Redesigning an antibody Fv against Georgenia glutaredoxin

The target is glutaredoxin from Georgenia, possibly a single domain of it.

Target sequence (residues cited without a prefix): MTTRITIVTTPVCHFQEEVRQTLDALARDYPLEVREVALDSREGHALVNAHRPAMMPLVLVDDVYLSEGPLARRSLEGLLLARHEAVPAGR

Starting Fv (heavy chain H: and light chain L:, each numbered sequentially): VH: QVQLVESGPALVKPTQTLTLTCSFSGFSLSTSGYFASWIRQPPGKALEWLALIFSGDRKDYSSSLKTRLTISKDTSKSQVVLTMTNMDPVDTATYYCARHDLSTAFGFPGFELWGRGTLVTVSS VL: QPVLTQPPSASGTPGQRVTISCSGSSSDLEGLFLSWYQQVPGTAPKLLIYGRDLRPSGVPDRFSGSKSATSASLAISGLQSEDEADYYCAAADFSDSLDLVFGGGTKLTVL

In silico complex, binder last:
């Protein structure tokens, strides 16, 4: 099961590259699909209005809020590990 | 209308092995994503996590009780089973089974479904 | 594995807002998944809050949660007599060695 990550970005955000690097690293070990949404798009405005982050970037997992600003790798990795362990062993 | 029902002995003597069964209805253990857990509560005291099993068969145990616990599942019987060795009167508690459904796409972990619990008294 | 500390009791009158805290002993809560449970005496626990501030279907929006790096809080607004119960926070770490822990519980009395 592929986990869908949405990251809402701005042109001037200090945490954005670190968050991308974290997502890229986790995508090597887990089935992730990452899409970026610019804040200045219609969808970006809708997401920010819905979640009201105080910092950027805004990160969603399967359309549910995960983080704003810096992303703790441990929190996303823990969620991905739990989902990995939920897949039946193919018995 | 998913349900969990715990079953097992109401009375156990010190040093005996406790076996508890959690029976699922309305939910497939063979095709669903989930984790299931046993949690106990001594009378008048806090909840204490014991063990957890994922649908992928990974098992995790409370570090303080790990040597006494075994969790398993039998998907054909829709059951999750806990075995706890060397019972002692301090193990007197209500034992609950609980589940988190991981087959939905969004969920963050949390036990959204609990059994009614079963009281196990450990007494000579 | 963190130790989760809750006040042993809390109280309020109908209509008031009450908060119940949950703090880690020496560990950062940042990477952990928090959840809150209500237990009416003689019944099984019921999930109130998980994730950031998610409520299962059937849980009123007067229940809300928050989390910081070192603590979490459950807030109950518009307090009602049926809110009298025990409340537990729980934390889960699914990374290396899964360990799930419950707080000691808070008995809420509605005066």

All structures and outcomes here are computed predictions, not measurements.

The first design puts tryptophan in place of H:Ser32 and serine in place of H:Leu102, and it underperforms the starting Fv in silico. Originally H:Ser32 in CDR-H1 grazes Ala86 and Pro88, while H:Leu102 in CDR-H3 rests against Ala86. The variant has no reliable predicted pose, so crowding by tryptophan and loss of leucine's nonpolar surface are only possible explanations. The starting Fv remains the working design.

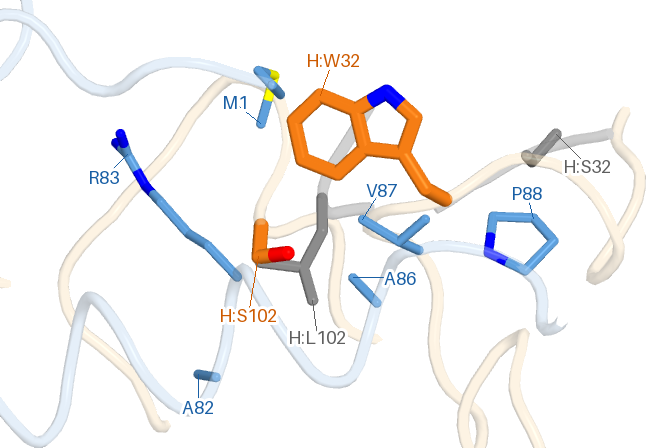
H:Ser32Trp and H:Leu102Ser laid onto the earlier pose near Arg83, Ala86 and Pro88, with old side chains gray, new ones orange and target residues blue. The close-ups each come from a single predicted structure, whose polar contacts are dashed; some don't hold up in repeat predictions, and the text doesn't count them.

Alanine in place of H:Gly107 is computed to be about neutral. The glycine, in CDR-H3, brushes Leu79 and Arg83, and alanine brushes only Leu79. Elsewhere the backbone of L:Glu30 gains a hydrogen bond to Arg74. The extra methyl group seems to fit without finding much to do, and the replacement is not kept.

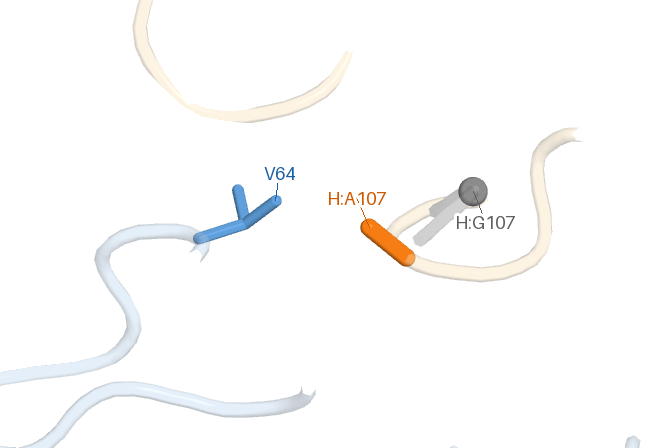
H:Gly107Ala, shown with Val64.

Next come serine in place of H:Arg58, phenylalanine in place of L:Leu32 and leucine in place of L:Phe94. Together they are computed to be unfavorable. In the working design, H:Arg58 lies against Glu85, L:Leu32 skims Arg74, and L:Phe94 covers Gly78 and Ala82. Such small helix residues leave a flat surface that suits an aromatic ring, which leucine may cover less well. The variant cannot be placed with confidence, however, and no single replacement can be blamed.

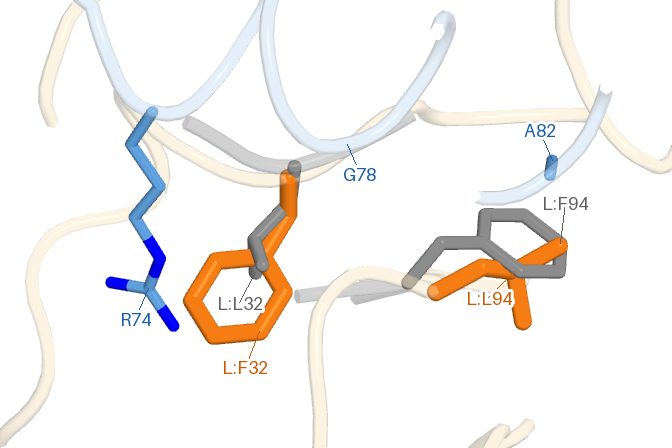
L:Phe94Leu and L:Leu32Phe laid onto the earlier pose, near Arg74, Gly78 and Ala82.

With lysine in place of H:Gly56, glycine in place of H:Phe106 and leucine in place of L:Ser95, the Fv outperforms the working design in silico. H:Lys56 in CDR-H2 keeps glycine's backbone hydrogen bond with Glu85 and adds packing against Glu85 and Val87. In CDR-L3, serine only grazed the helix, whereas L:Leu95 settles against Arg74, Glu77 and Gly78. H:Gly106 gives up the ring's packing on Val64 for light contact with Val61, Asp62, Val64 and Arg83, and H:Phe54 picks up Ala86. The added packing plausibly outweighs the lost ring, though the credit cannot be divided. All three are carried forward.

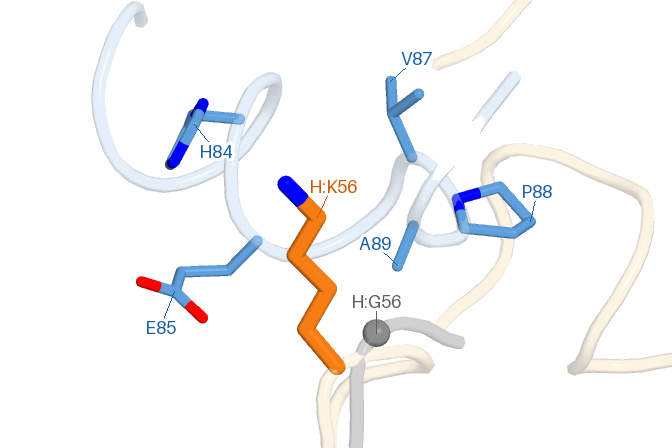
H:Gly56Lys, shown with His84, Glu85, Val87 and Pro88.

Leucine in place of H:Arg58, leucine in place of H:Pro109 and tyrosine in place of L:Gly31 are computed to be strongly unfavorable as a set. Beforehand, H:Arg58 packs against Glu85, H:Pro109 makes no consistent contact, and L:Gly31 sits close to Ala72, Arg74 and Ser75. No dependable pose emerges afterward. Tyrosine may be too large for that space, and removing a proline and a glycine could reshape both loops. The working design is unchanged.

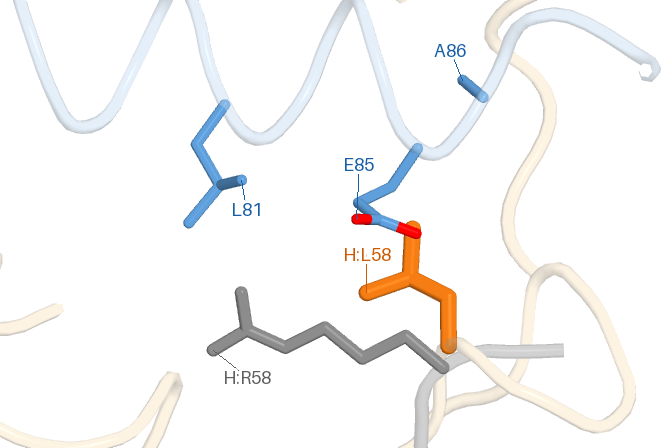
H:Arg58Leu laid onto the earlier pose, near Leu81, Glu85 and Ala86.

Valine in place of H:Tyr34, paired with glutamate in place of L:Leu54, is computed to be favorable. Little changes at either site: the slight contact of H:34 moves from Ala86 to Glu85, and L:Glu54 leans on Val64 as leucine did. The neighbors change more. H:Phe54 and H:Ser55 let go of Ala86, while the H:Ser55 side chain and the backbones of H:Gly33 and H:Lys56 gain hydrogen bonds to Glu85. Perhaps removing the bulky tyrosine lets these loops close around the glutamate. Both replacements enter the working design.

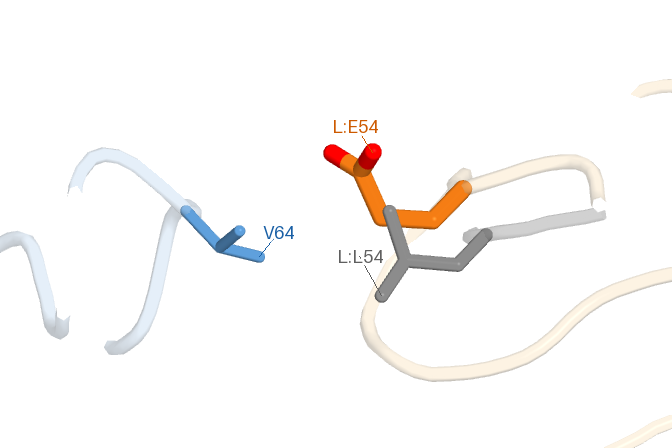
L:Leu54Glu, shown with Val64.

Histidine in place of L:Phe94, on its own, underperforms by a wide margin in silico and is dropped. Phenylalanine lies across Gly78 and Ala82, whereas the histidine variant has no trustworthy pose. Histidine is also a flat ring, but it is smaller and more polar, and these residues offer no side-chain partners for its nitrogens. The patch appears to need a nonpolar cover.

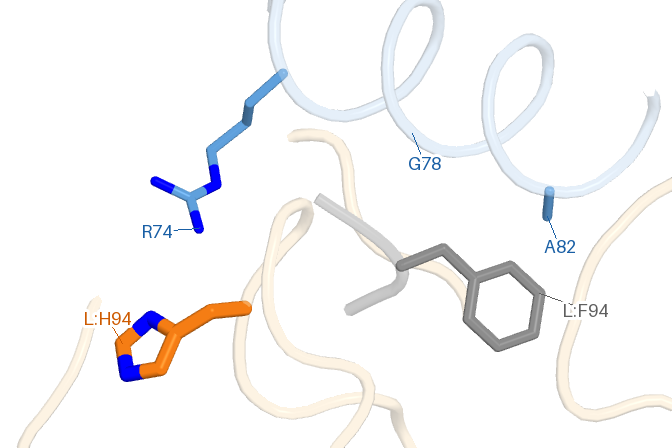
L:Phe94His laid onto the earlier pose, near Arg74, Gly78 and Ala82.

Phenylalanine in place of H:Leu102 with threonine in place of L:Arg52 is computed to be highly unfavorable. H:Leu102 by now nestles against Ala82 and Arg83, with a backbone hydrogen bond to the latter. L:Arg52 in CDR-L2 pairs with Glu68, lies against Tyr65 and hydrogen bonds to the His51 backbone. The variant's pose is unresolved, but threonine lacks arginine's reach and charge, and a rigid ring may not fit the leucine's site. Neither is kept.

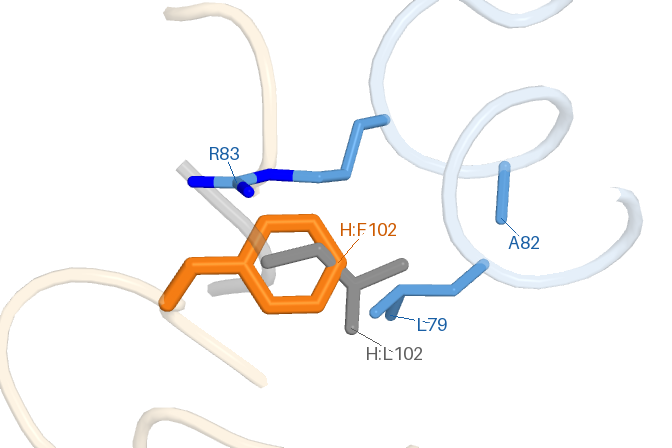
H:Leu102Phe laid onto the earlier pose, near Leu79, Ala82 and Arg83.

Asparagine in place of H:Lys56 underperforms in silico, so lysine stays. Both pack against Glu85, but lysine hydrogen bonds to it through its own backbone, while asparagine uses its side chain to reach the Glu85 backbone. Nearby, H:Arg58 loses its hydrogen bond to the Ala86 backbone and its packing on Pro88. A long, positive side chain probably suits this acidic neighbor better, although no salt bridge is modelled.

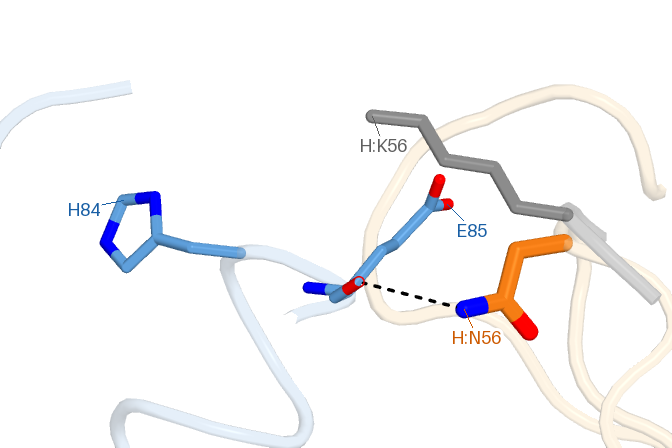
H:Lys56Asn, shown with His84 and Glu85.

Proline in place of H:Ala105 is computed to be favorable and joins the working design. The contacts do not explain why: both residues only graze Asp62, and H:Phe108 even loses its packing on Leu66. Proline restricts the backbone, so it may hold CDR-H3 in a useful shape.

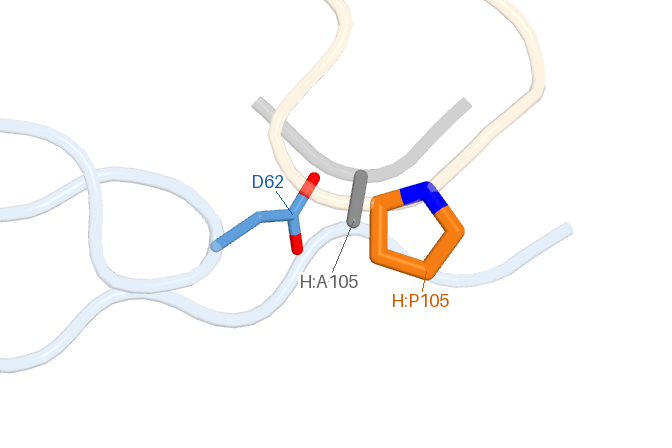
H:Ala105Pro, shown with Asp62.

Alanine in place of H:Gly107, tried again on the current working design, outperforms it in silico and is carried forward. Where glycine only brushed Leu79 and Arg83, the alanine backbone now hydrogen bonds to Arg83. The H:Gly106 backbone also gains a bond to Asp62, while H:Arg58 loses its bond to Ala86. This replacement was neutral earlier, so its value seems to depend on the intervening changes, perhaps the neighboring H:Pro105 and H:Gly106.

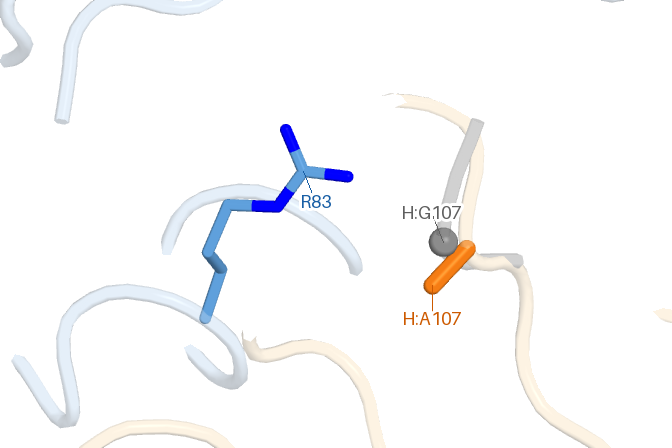
H:Gly107Ala, shown with Arg83.

Valine in place of H:Pro109 is computed to be unfavorable. Proline makes only glancing contact with Leu79, and valine makes no lasting contact at all. The more telling losses are elsewhere: H:Ala107 no longer bonds to Arg83, and H:Arg58 leaves Pro88. The proline, which is retained, likely matters by positioning the rest of its loop.

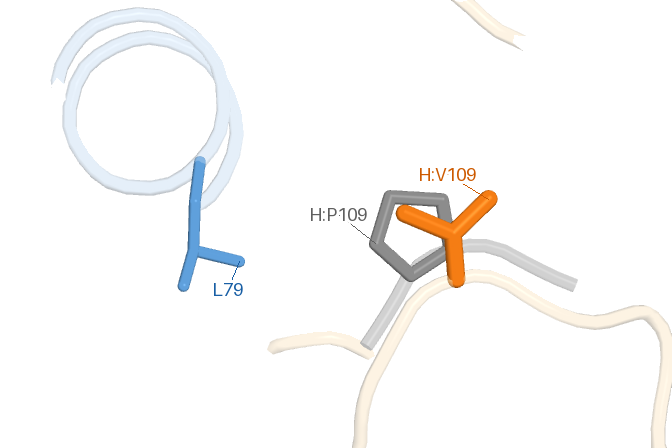
H:Pro109Val, shown with Leu79.

Another design has isoleucine in place of H:Phe108, lysine in place of L:Arg52 and leucine in place of L:Asp96. It underperforms heavily in silico and is set aside. H:Phe108 spans Val61, Val64, Leu66 and Leu79, but isoleucine reaches only Val64. Lysine preserves the Glu68 salt bridge and the Tyr65 packing, yet misses the His51 backbone. Leucine cannot form aspartate's salt bridge with Arg74, and H:Arg58 also slips off Pro88. Any of these losses could contribute.

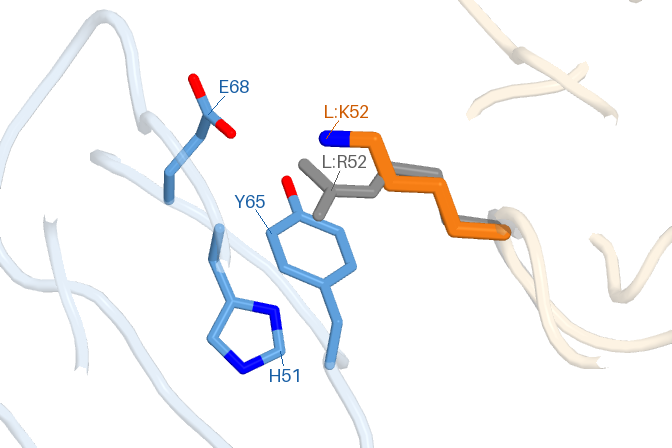
L:Arg52Lys, shown with His51, Tyr65 and Glu68.

Glutamine in place of L:Arg52 and glutamate in place of L:Asp96 are together computed to be unfavorable, and neither is adopted. Glutamate maintains the salt bridge with Arg74. Glutamine still rests on Tyr65 but loses both the Glu68 salt bridge and the hydrogen bond to His51. That makes L:52 the likelier cause, although the pair is not tested separately.

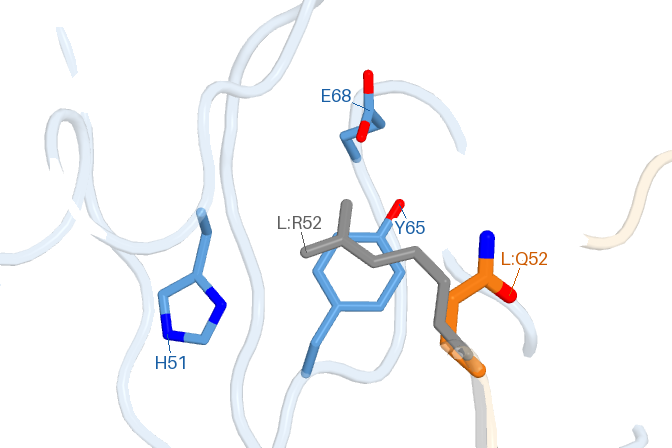
L:Arg52Gln, shown with His51, Tyr65 and Glu68.

Isoleucine in place of H:Phe108, this time alone, underperforms in silico. Again it holds on to Val64 while losing Val61, Leu66 and Leu79. Being hydrophobic is apparently not enough, since this patch between strands and helix seems to need the ring's breadth, so phenylalanine stays. The drop is smaller than with the triple replacement, suggesting that the light-chain changes there carried a cost too.

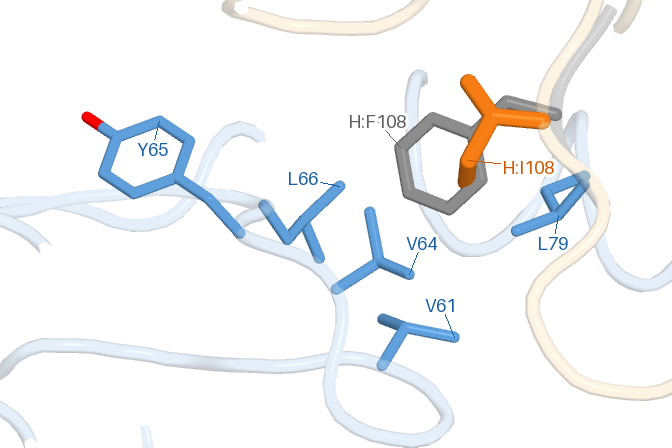
H:Phe108Ile, shown with Val61, Val64, Leu66 and Leu79.

Phenylalanine in place of H:Gly33 with aspartate in place of H:Ser55 is computed to be strongly unfavorable, leaving the working design as it is. The H:Gly33 backbone hydrogen bonds to the Arg83 backbone and to Glu85, while H:Ser55 holds Glu85 through both backbone and side chain. The variant yields no convincing pose. A ring could block glycine's close approach, and aspartate would set a negative charge beside the glutamate.

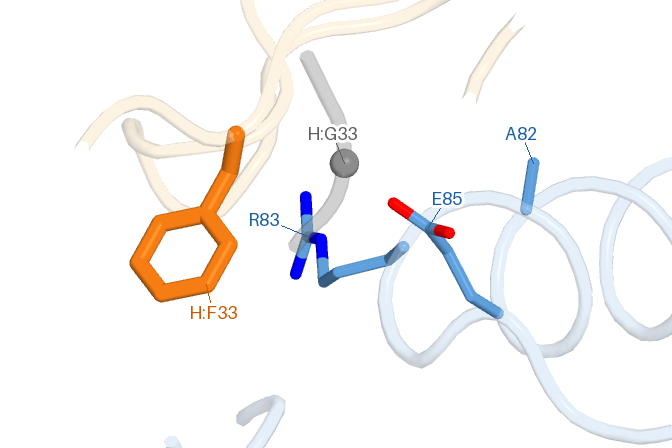
H:Gly33Phe laid onto the earlier pose, near Ala82, Arg83 and Glu85.

The best design overall is the one from the second H:Gly107 trial, carrying H:Val34, H:Lys56, H:Pro105, H:Gly106, H:Ala107, L:Glu54 and L:Leu95. It far outperforms the starting Fv in silico, though its predicted interface is only moderately confident.

Its sequence: VH: QVQLVESGPALVKPTQTLTLTCSFSGFSLSTSGVFASWIRQPPGKALEWLALIFSKDRKDYSSSLKTRLTISKDTSKSQVVLTMTNMDPVDTATYYCARHDLSTPGAFPGFELWGRGTLVTVSS VL: QPVLTQPPSASGTPGQRVTISCSGSSSDLEGLFLSWYQQVPGTAPKLLIYGRDERPSGVPDRFSGSKSATSASLAISGLQSEDEADYYCAAADFLDSLDLVFGGGTKLTVL

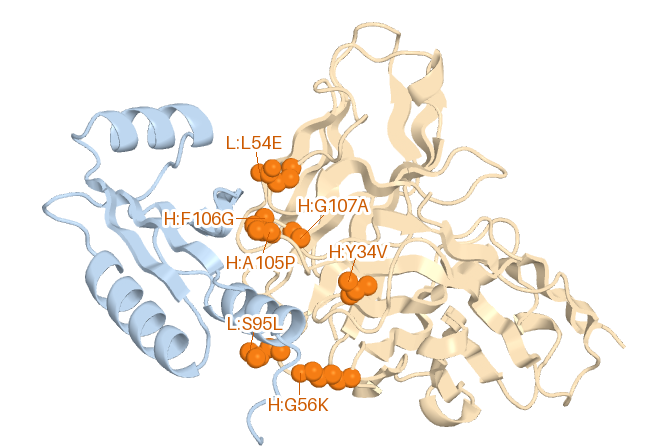
The whole final complex, with the target pale blue, the binder pale orange and side chains that differ from the start as orange spheres.

Against this target, the predictions favor phenylalanine on two nonpolar surfaces: H:108 over Val61, Val64, Leu66 and Leu79, and L:94 over Gly78 and Ala82. Single replacements support both. Leucines at H:102 and L:95, with H:Phe54 and L:Phe33, extend the packing along the helix.

Around that core they favor complementary polar groups, with the evidence coming mostly from contacts and combined replacements. Arginine at L:52 serves Glu68, Tyr65 and the His51 backbone at once, and acidic residues at L:93 and L:96 meet Arg74. Glu85 is held by glycine at H:33, serine at H:55 and lysine at H:56. In CDR-H3, prolines at H:105 and H:109 flanking the small H:Gly106 and H:Ala107 appear to present the backbone to Asp62 and Arg83.

The predictions argue against a smaller or more polar residue at either key phenylalanine, asparagine at H:56 and valine at H:109. More tentatively, they disfavor giving up L:Arg52, adding bulk at H:Gly33 or L:Gly31, and placing negative charge beside Glu85.